A nanobody against a Flavobacterium DUF4833 protein

A glutamate, set among largely hydrophobic β-strands, is the most distinctive residue of this site on a DUF4833 domain-containing protein from Flavobacterium. All structures here are computed, and so is every judgment of whether a mutation helps, harms or preserves binding.

Target: MAQKDCNAYRNGKFKLVDAASKTTYLIERKGKLQTESIVGTSDKLDFIVNWIDDCTYSLTPTPKTQEFLKSDLVVYTKIIGINAKELVLVTYIKDVPNSEIEMKVQIID

Starting nanobody: QVQLQESGGGLVQAGGSLRLSCAASERIEGLLSMGWFRQGPGKEREFAAAIRWSGGSTYYADSVKGRFTISRDNDKNTVYLQMNSLKPDDTAVYYCAALVVNERGLSPSGWYTMYWGQGTQVTVSS

The predicted pose of the binder on its target:
């Protein structure tokens, strides 16, 4: 059972809970747009989604997001695990070794 | 604001050694790794070596493995690159880089920050 169906998650809503801060992030991906926010707030940051292969995509901050973050850094994300309730993701910066961060996001739709 | 200051570059004959240093202007909260990139004449910038700040794991480009050694001094917020058995092909501007992750913003995809030094020239003559 090594089969992954990442295509099912090209769109969706996900939560990320940061245990240290107890902050819950909402991640919504729809088409070429990913919107990220803290649950319970109205502020949102937008990223342009570009799929590199079935399980890997890049997130480019929109100009408004770049201005807010003071950064144009593109973050790559690979889906490395899928179960009924969660995706396991690895984020990294292209061509920068030791940049990998693993995180789990809860599938909410 | 974090600034990275490189030192130790210069001119050296093939087979020689140099030691590069890169000091951060202050302690970096959320520092994930520090390392070195290099850009030779007419080439794109390429990765050379990195050290993960927690745990000290190291990683090297194939072109420098066995000749270069990266290390750090935690108390001085400093990374070092010991370069031995230098070859003319090692001639490049060497850039220090620091990759930081701060889990405090509105957005997980905005947690990464990359700081770059000004670069230091290494020239290896035959």

Numbering is sequential along each chain, not by an antibody scheme. The glutamate is target E36, which is hydrogen bonded by the binder's S107 and S109. Both belong to CDR3, the loop that makes most of the contacts. Mutations are always in the binder, and the starting nanobody is our first lead.

1. For Y59->R, G105->L and Y112->N, the predicted verdict is a loss. Y112 packs on target V75, T91, I93, S99 and I101 and hydrogen bonds to T91 and S99, whereas the short, polar asparagine only grazes this patch. L105 lacks glycine's backbone hydrogen bond to target Y25. These losses probably outweigh the new salt bridge from R59, in CDR2, to target E100.

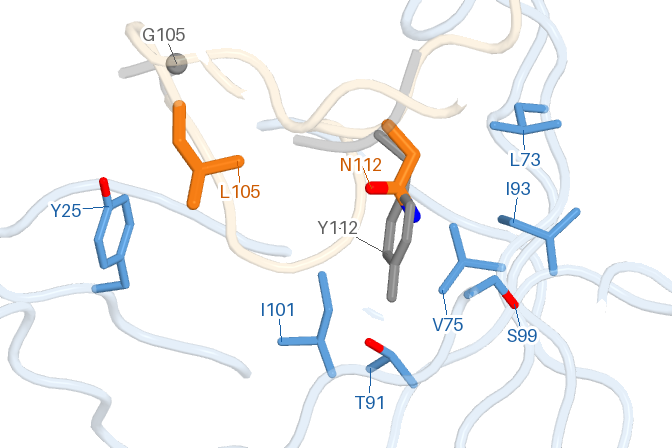
Y112->N and G105->L near target Y25, T91 and I93, with old side chains gray, new ones orange and target residues blue. Throughout, dashed lines are the polar contacts of just the one model drawn; the text goes by what most predictions agree on, which may be fewer bonds.

2. If E103->R and Y112->L were made, binding would probably improve. E103 sits near a like charge, target D18, and arginine turns that into a salt bridge while adding a backbone hydrogen bond to target Y25. L112 gives up tyrosine's hydrogen bonds but packs on target T91, Y92, I93 and I101. Either change could be responsible, and both enter the current lead.

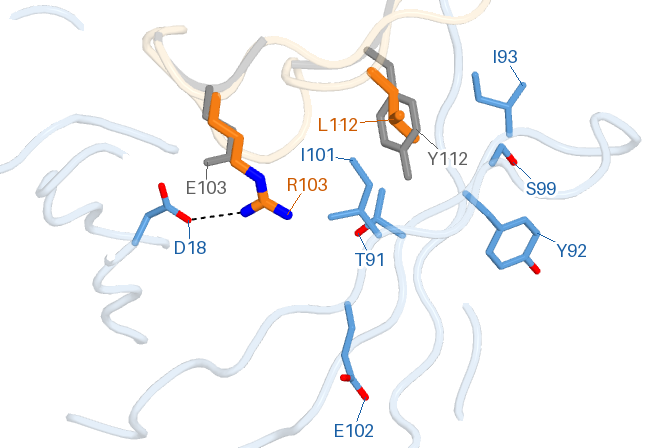
Y112->L and E103->R with target D18, T91, I93 and I101.

3. As for R103->A and S109->Y, predicted binding suffers badly. The mutant cannot be placed reliably, so we have only the old contacts to go on. Alanine cannot pair with target D18, and tyrosine may be too bulky where S109 bonds to target E36.

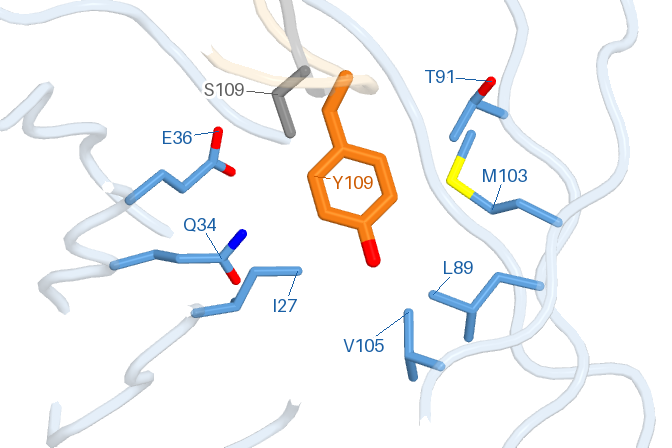
S109->Y with target I27, E36, T91 and M103.

4. With G105->Y, L106->P and S109->K, modelled binding comes out far weaker than for the current lead. K109 forms a salt bridge with target E36, but serine's hydrogen bonds and its packing on target F47 are gone. P106 loses target F68, and Y105 trades the bond to target Y25 for packing on L69. An opposite charge at E36 is not enough to rescue this combination.

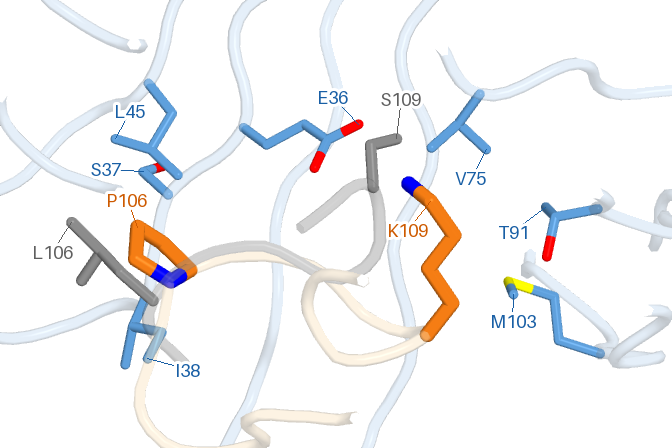
L106->P and S109->K with target E36, I38, L45 and T91.

5. Next come G105->S, P108->G and L112->D, which greatly diminish predicted binding. No dependable pose emerges. Glycine removes the ring that packs on target L16, Y25, E36 and M103, and aspartate puts a charge where leucine meets target I93 and I101. Either could be costly, and S105's share is unknown.

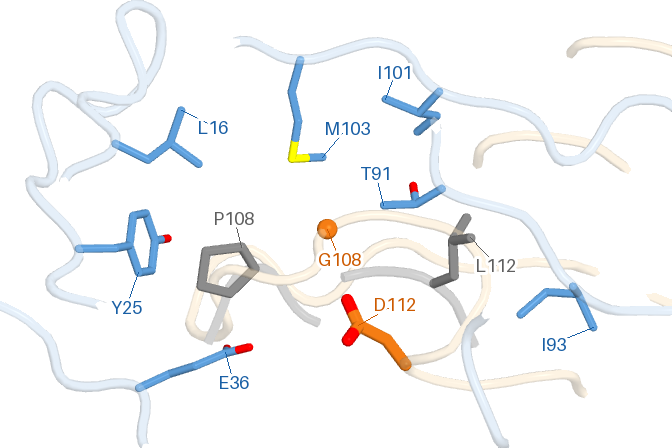
L112->D and P108->G with target L16, Y25, I93 and I101.

6. R103->K and L106->F are expected to leave binding about as it is. Lysine keeps the salt bridge to target D18, suggesting that either positive side chain serves. F106 leaves target I38, D43 and L45 but packs on the helical F68 and L69. The backbone bonds to target Y25 disappear with no evident net cost. The lead stays.

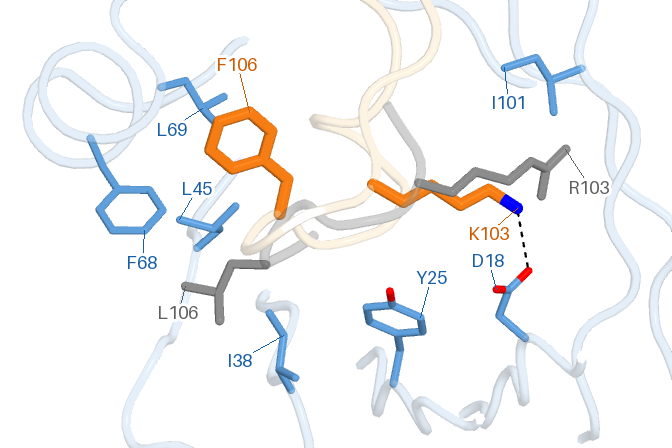
L106->F and R103->K with target D18, L45, F68 and L69.

7. The computed verdict on P108->G and S109->D is a large loss. The pose is too uncertain to read, but aspartate would bring a negative charge to target E36 in place of a hydrogen-bond donor. Glycine would also remove proline's packing and loosen the loop.

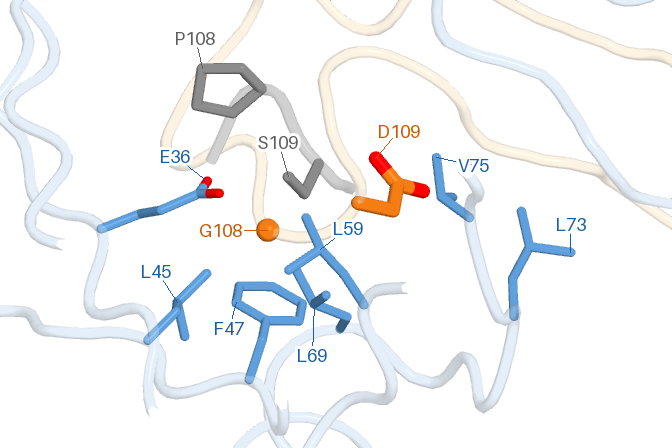
S109->D and P108->G with target E36, L45 and F47.

8. Making G105->A and T113->Q would probably improve binding. A105 only brushes target Y25 and L69, Q113 adds a faint touch on L69 to threonine's on L73, and L106 loses target I38 and D43. The contacts do not explain the gain. Both mutations join the current lead.

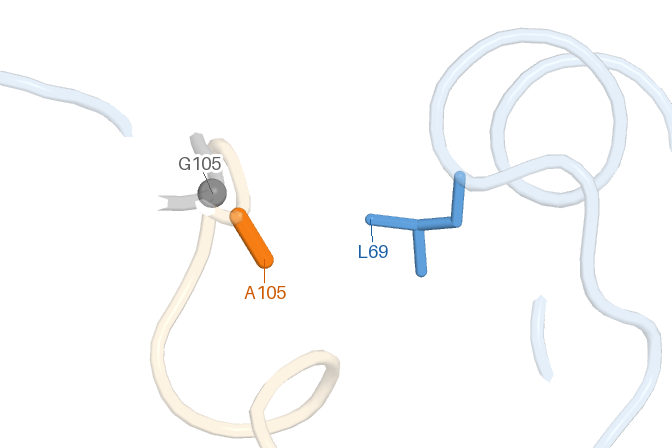
G105->A with target L69.

9. When it comes to L99->Y, L106->W and L112->R, predicted binding suffers. Y99 and R112 both hydrogen bond to the backbone of target S99, and R112 also bonds to T91. However, W106 loses target L45, keeping only F68, and R112 lays a charge against target I93 and I101. The added bonds apparently do not cover these costs.

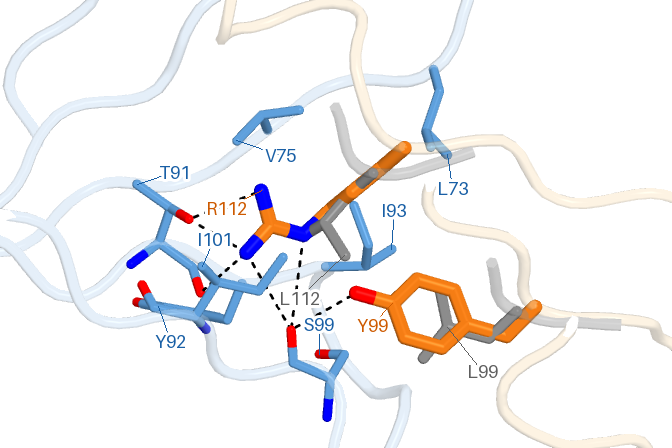
L112->R and L99->Y with target T91, I93, S99 and I101.

10. With L32->I and W111->H, computed binding falls far below that of the current lead. W111 spans target L16, D18, Y25, I101 and M103, while the smaller histidine keeps only Y25, to which it hydrogen bonds. R103 also loses its salt bridge. I32, in CDR1, hardly reaches the target, so the missing indole is the likelier cause.

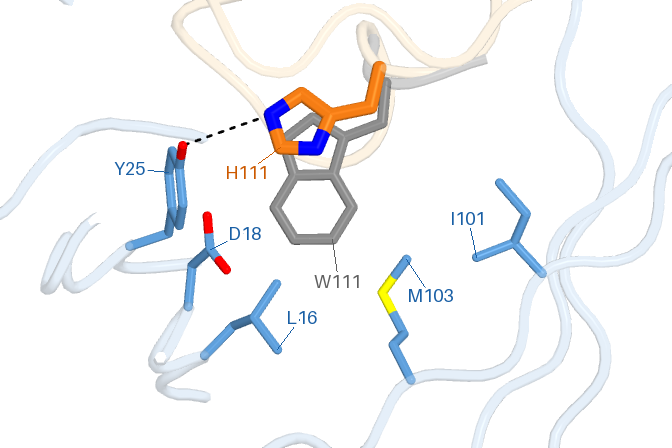
W111->H with target L16, D18, Y25, I101 and M103.

11. Here we examine L106->I and G110->S, and predicted binding is essentially unaffected. Isoleucine keeps leucine's contacts with target L45 and F68 and adds I38, as suits a hydrophobe of the same size. S110 packs on target L69, which glycine only skims. Neither is kept.

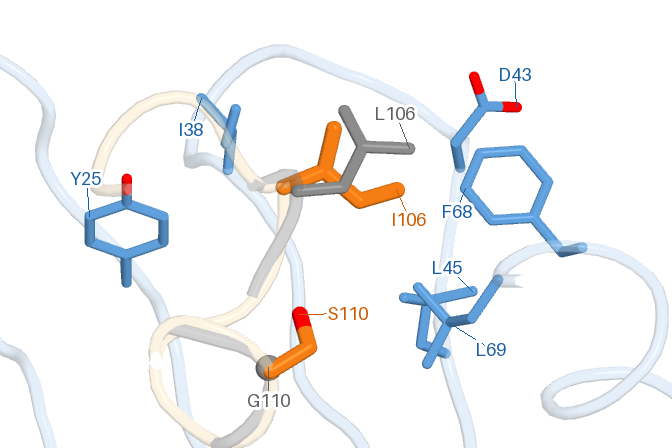
L106->I and G110->S with target I38, L45, F68 and L69.

12. A105->P and S107->T are expected to make little difference to binding. Threonine retains a hydroxyl and the hydrogen bond to target E36, while its packing shifts from F47 toward Y25 and S37. P105 picks up target F68, as L106 moves from L45 to L69. This looks like an even trade, and the lead stands.

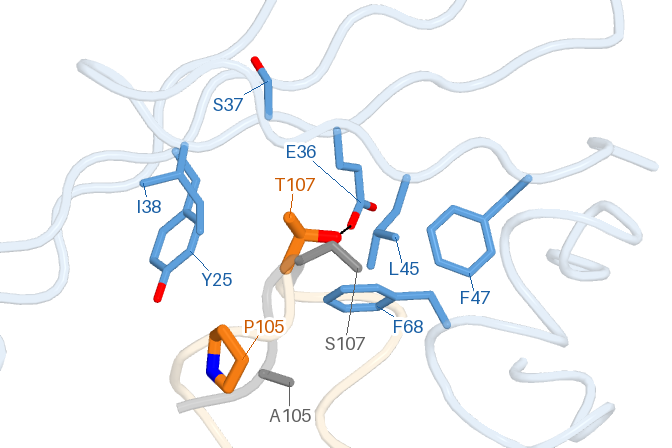
S107->T and A105->P with target Y25, E36, F47 and F68.

13. For L99->D and S109->D, the prediction is a large loss. No reliable pose is found. D99 replaces a leucine that packs on target S99, and D109 would again face the like charge of target E36. Both mutants carrying D109 fare very poorly, though neither isolates it.

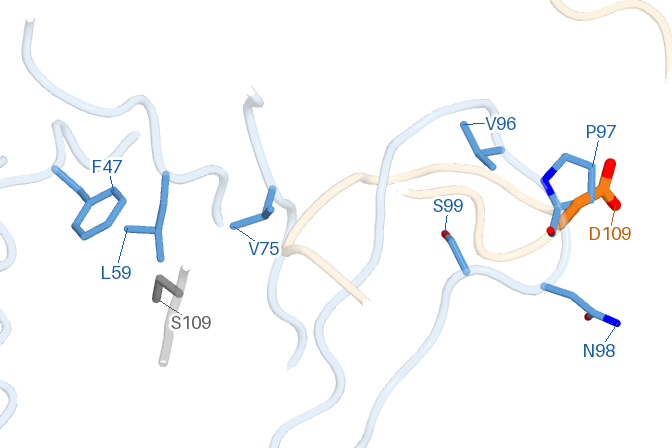
S109->D, with the mutant laid onto the earlier design's pose, near target F47, L59 and V75.

14. Were L32->Y, Y59->W and M114->L made, binding would probably improve. Y32 gains a slight touch on target N98. W59 packs on N98 but loses tyrosine's hydrogen bond to it and the contact with target P97. L114 covers target L73 and I93, as methionine does. W111 gains a hydrogen bond to target Y25, which may help, but no single mutation can be credited. All three pass into the current lead.

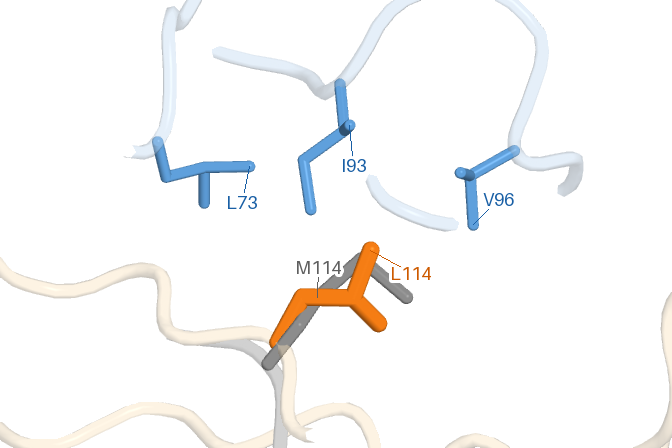
M114->L with target L73, I93 and V96.

15. On Y32->R and P108->I, the prediction is that binding holds roughly steady. Isoleucine preserves proline's packing on target L16, Y25 and M103, adds I27, and bonds to E36 through its backbone. R32 bonds to the backbone of target E100, while S107 loses its bond to E36. The changes seem to cancel, and the lead stays.

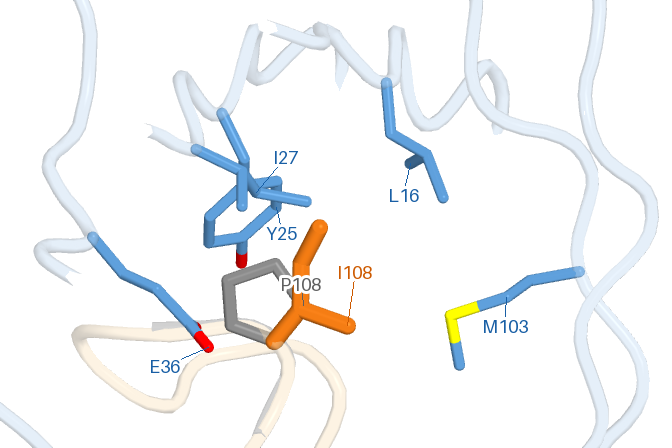
P108->I with target L16, Y25, I27, E36 and M103.

16. With L106->K and Q113->Y, modelled binding comes out weaker than for the current lead. K106 forms a salt bridge with target D43 but gives up L45, and Y113 bonds to the backbone of target L69. Meanwhile W111 loses its packing on target L16 and its bond to Y25, which may matter more than the new polar contacts.

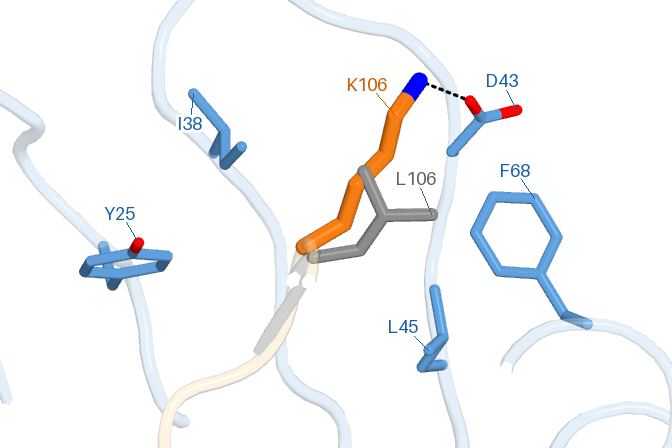
L106->K with target I38, D43, L45 and F68.

17. Next are P108->V and W111->H, which sharply reduce predicted binding. V108 makes the same contacts as the tolerated I108. H111 turns toward target T91 and keeps M103, abandoning L16, D18, Y25 and I101. As in mutant 10, the inference is that histidine is too small to replace tryptophan.

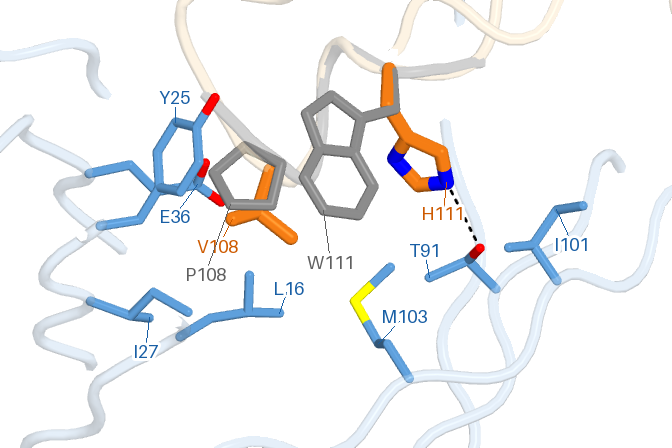
P108->V and W111->H with target L16, Y25, T91 and M103.

18. S109->G, L112->V and L114->F are expected to weaken binding greatly. G109 keeps the backbone bond to target E36 but loses the side-chain bond and the packing on target F47. V112 reaches only target I93, and F114 trades I93 for V96. The lead's hydrogen bonds from A105 and W111 to target Y25 also go. The two shortened side chains probably leave the interface underfilled.

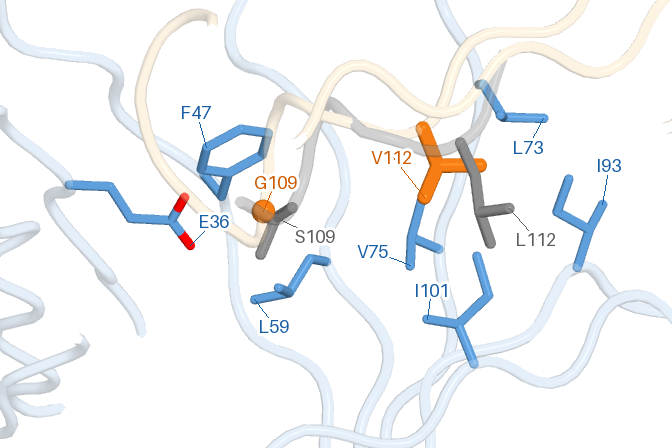
L112->V and S109->G with target E36, F47, I93 and I101.

The best design is mutant 14, which carries L32->Y, Y59->W, E103->R, G105->A, Y112->L, T113->Q and M114->L. It is predicted to bind far better than the starting nanobody, with a confidently modelled interface.

Final nanobody: QVQLQESGGGLVQAGGSLRLSCAASERIEGLYSMGWFRQGPGKEREFAAAIRWSGGSTWYADSVKGRFTISRDNDKNTVYLQMNSLKPDDTAVYYCAALVVNRRALSPSGWLQLYWGQGTQVTVSS

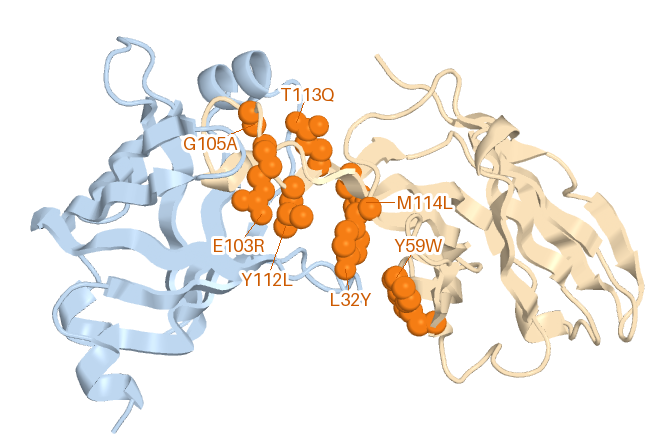
The final complex, with the target pale blue, the binder pale orange and side chains that differ from the start as orange spheres.

What the target wants is inferred from combined mutations, but the predictions favor a CDR3 with small hydroxyl side chains at target E36: serine at 109, and serine or threonine at 107. They favor tryptophan at 111 across target L16, Y25 and M103, proline or isoleucine at 108 beside it, and arginine or lysine at 103 opposite target D18. Leucine does best at 112, against target T91, I93 and I101. Position 106 suits leucine, isoleucine or phenylalanine near target F68, and 105 accepts alanine or proline. Around this core, binder F37, F47, W59 and L99 pack along the target's V96 to S99 loop, and L114 covers target L73 and I93.

The predictions argue against replacing S109, shrinking W111, putting glycine at 108, or placing a charged or shorter side chain at 112. They also give little reason to trade hydrophobic packing for an extra salt bridge or hydrogen bond.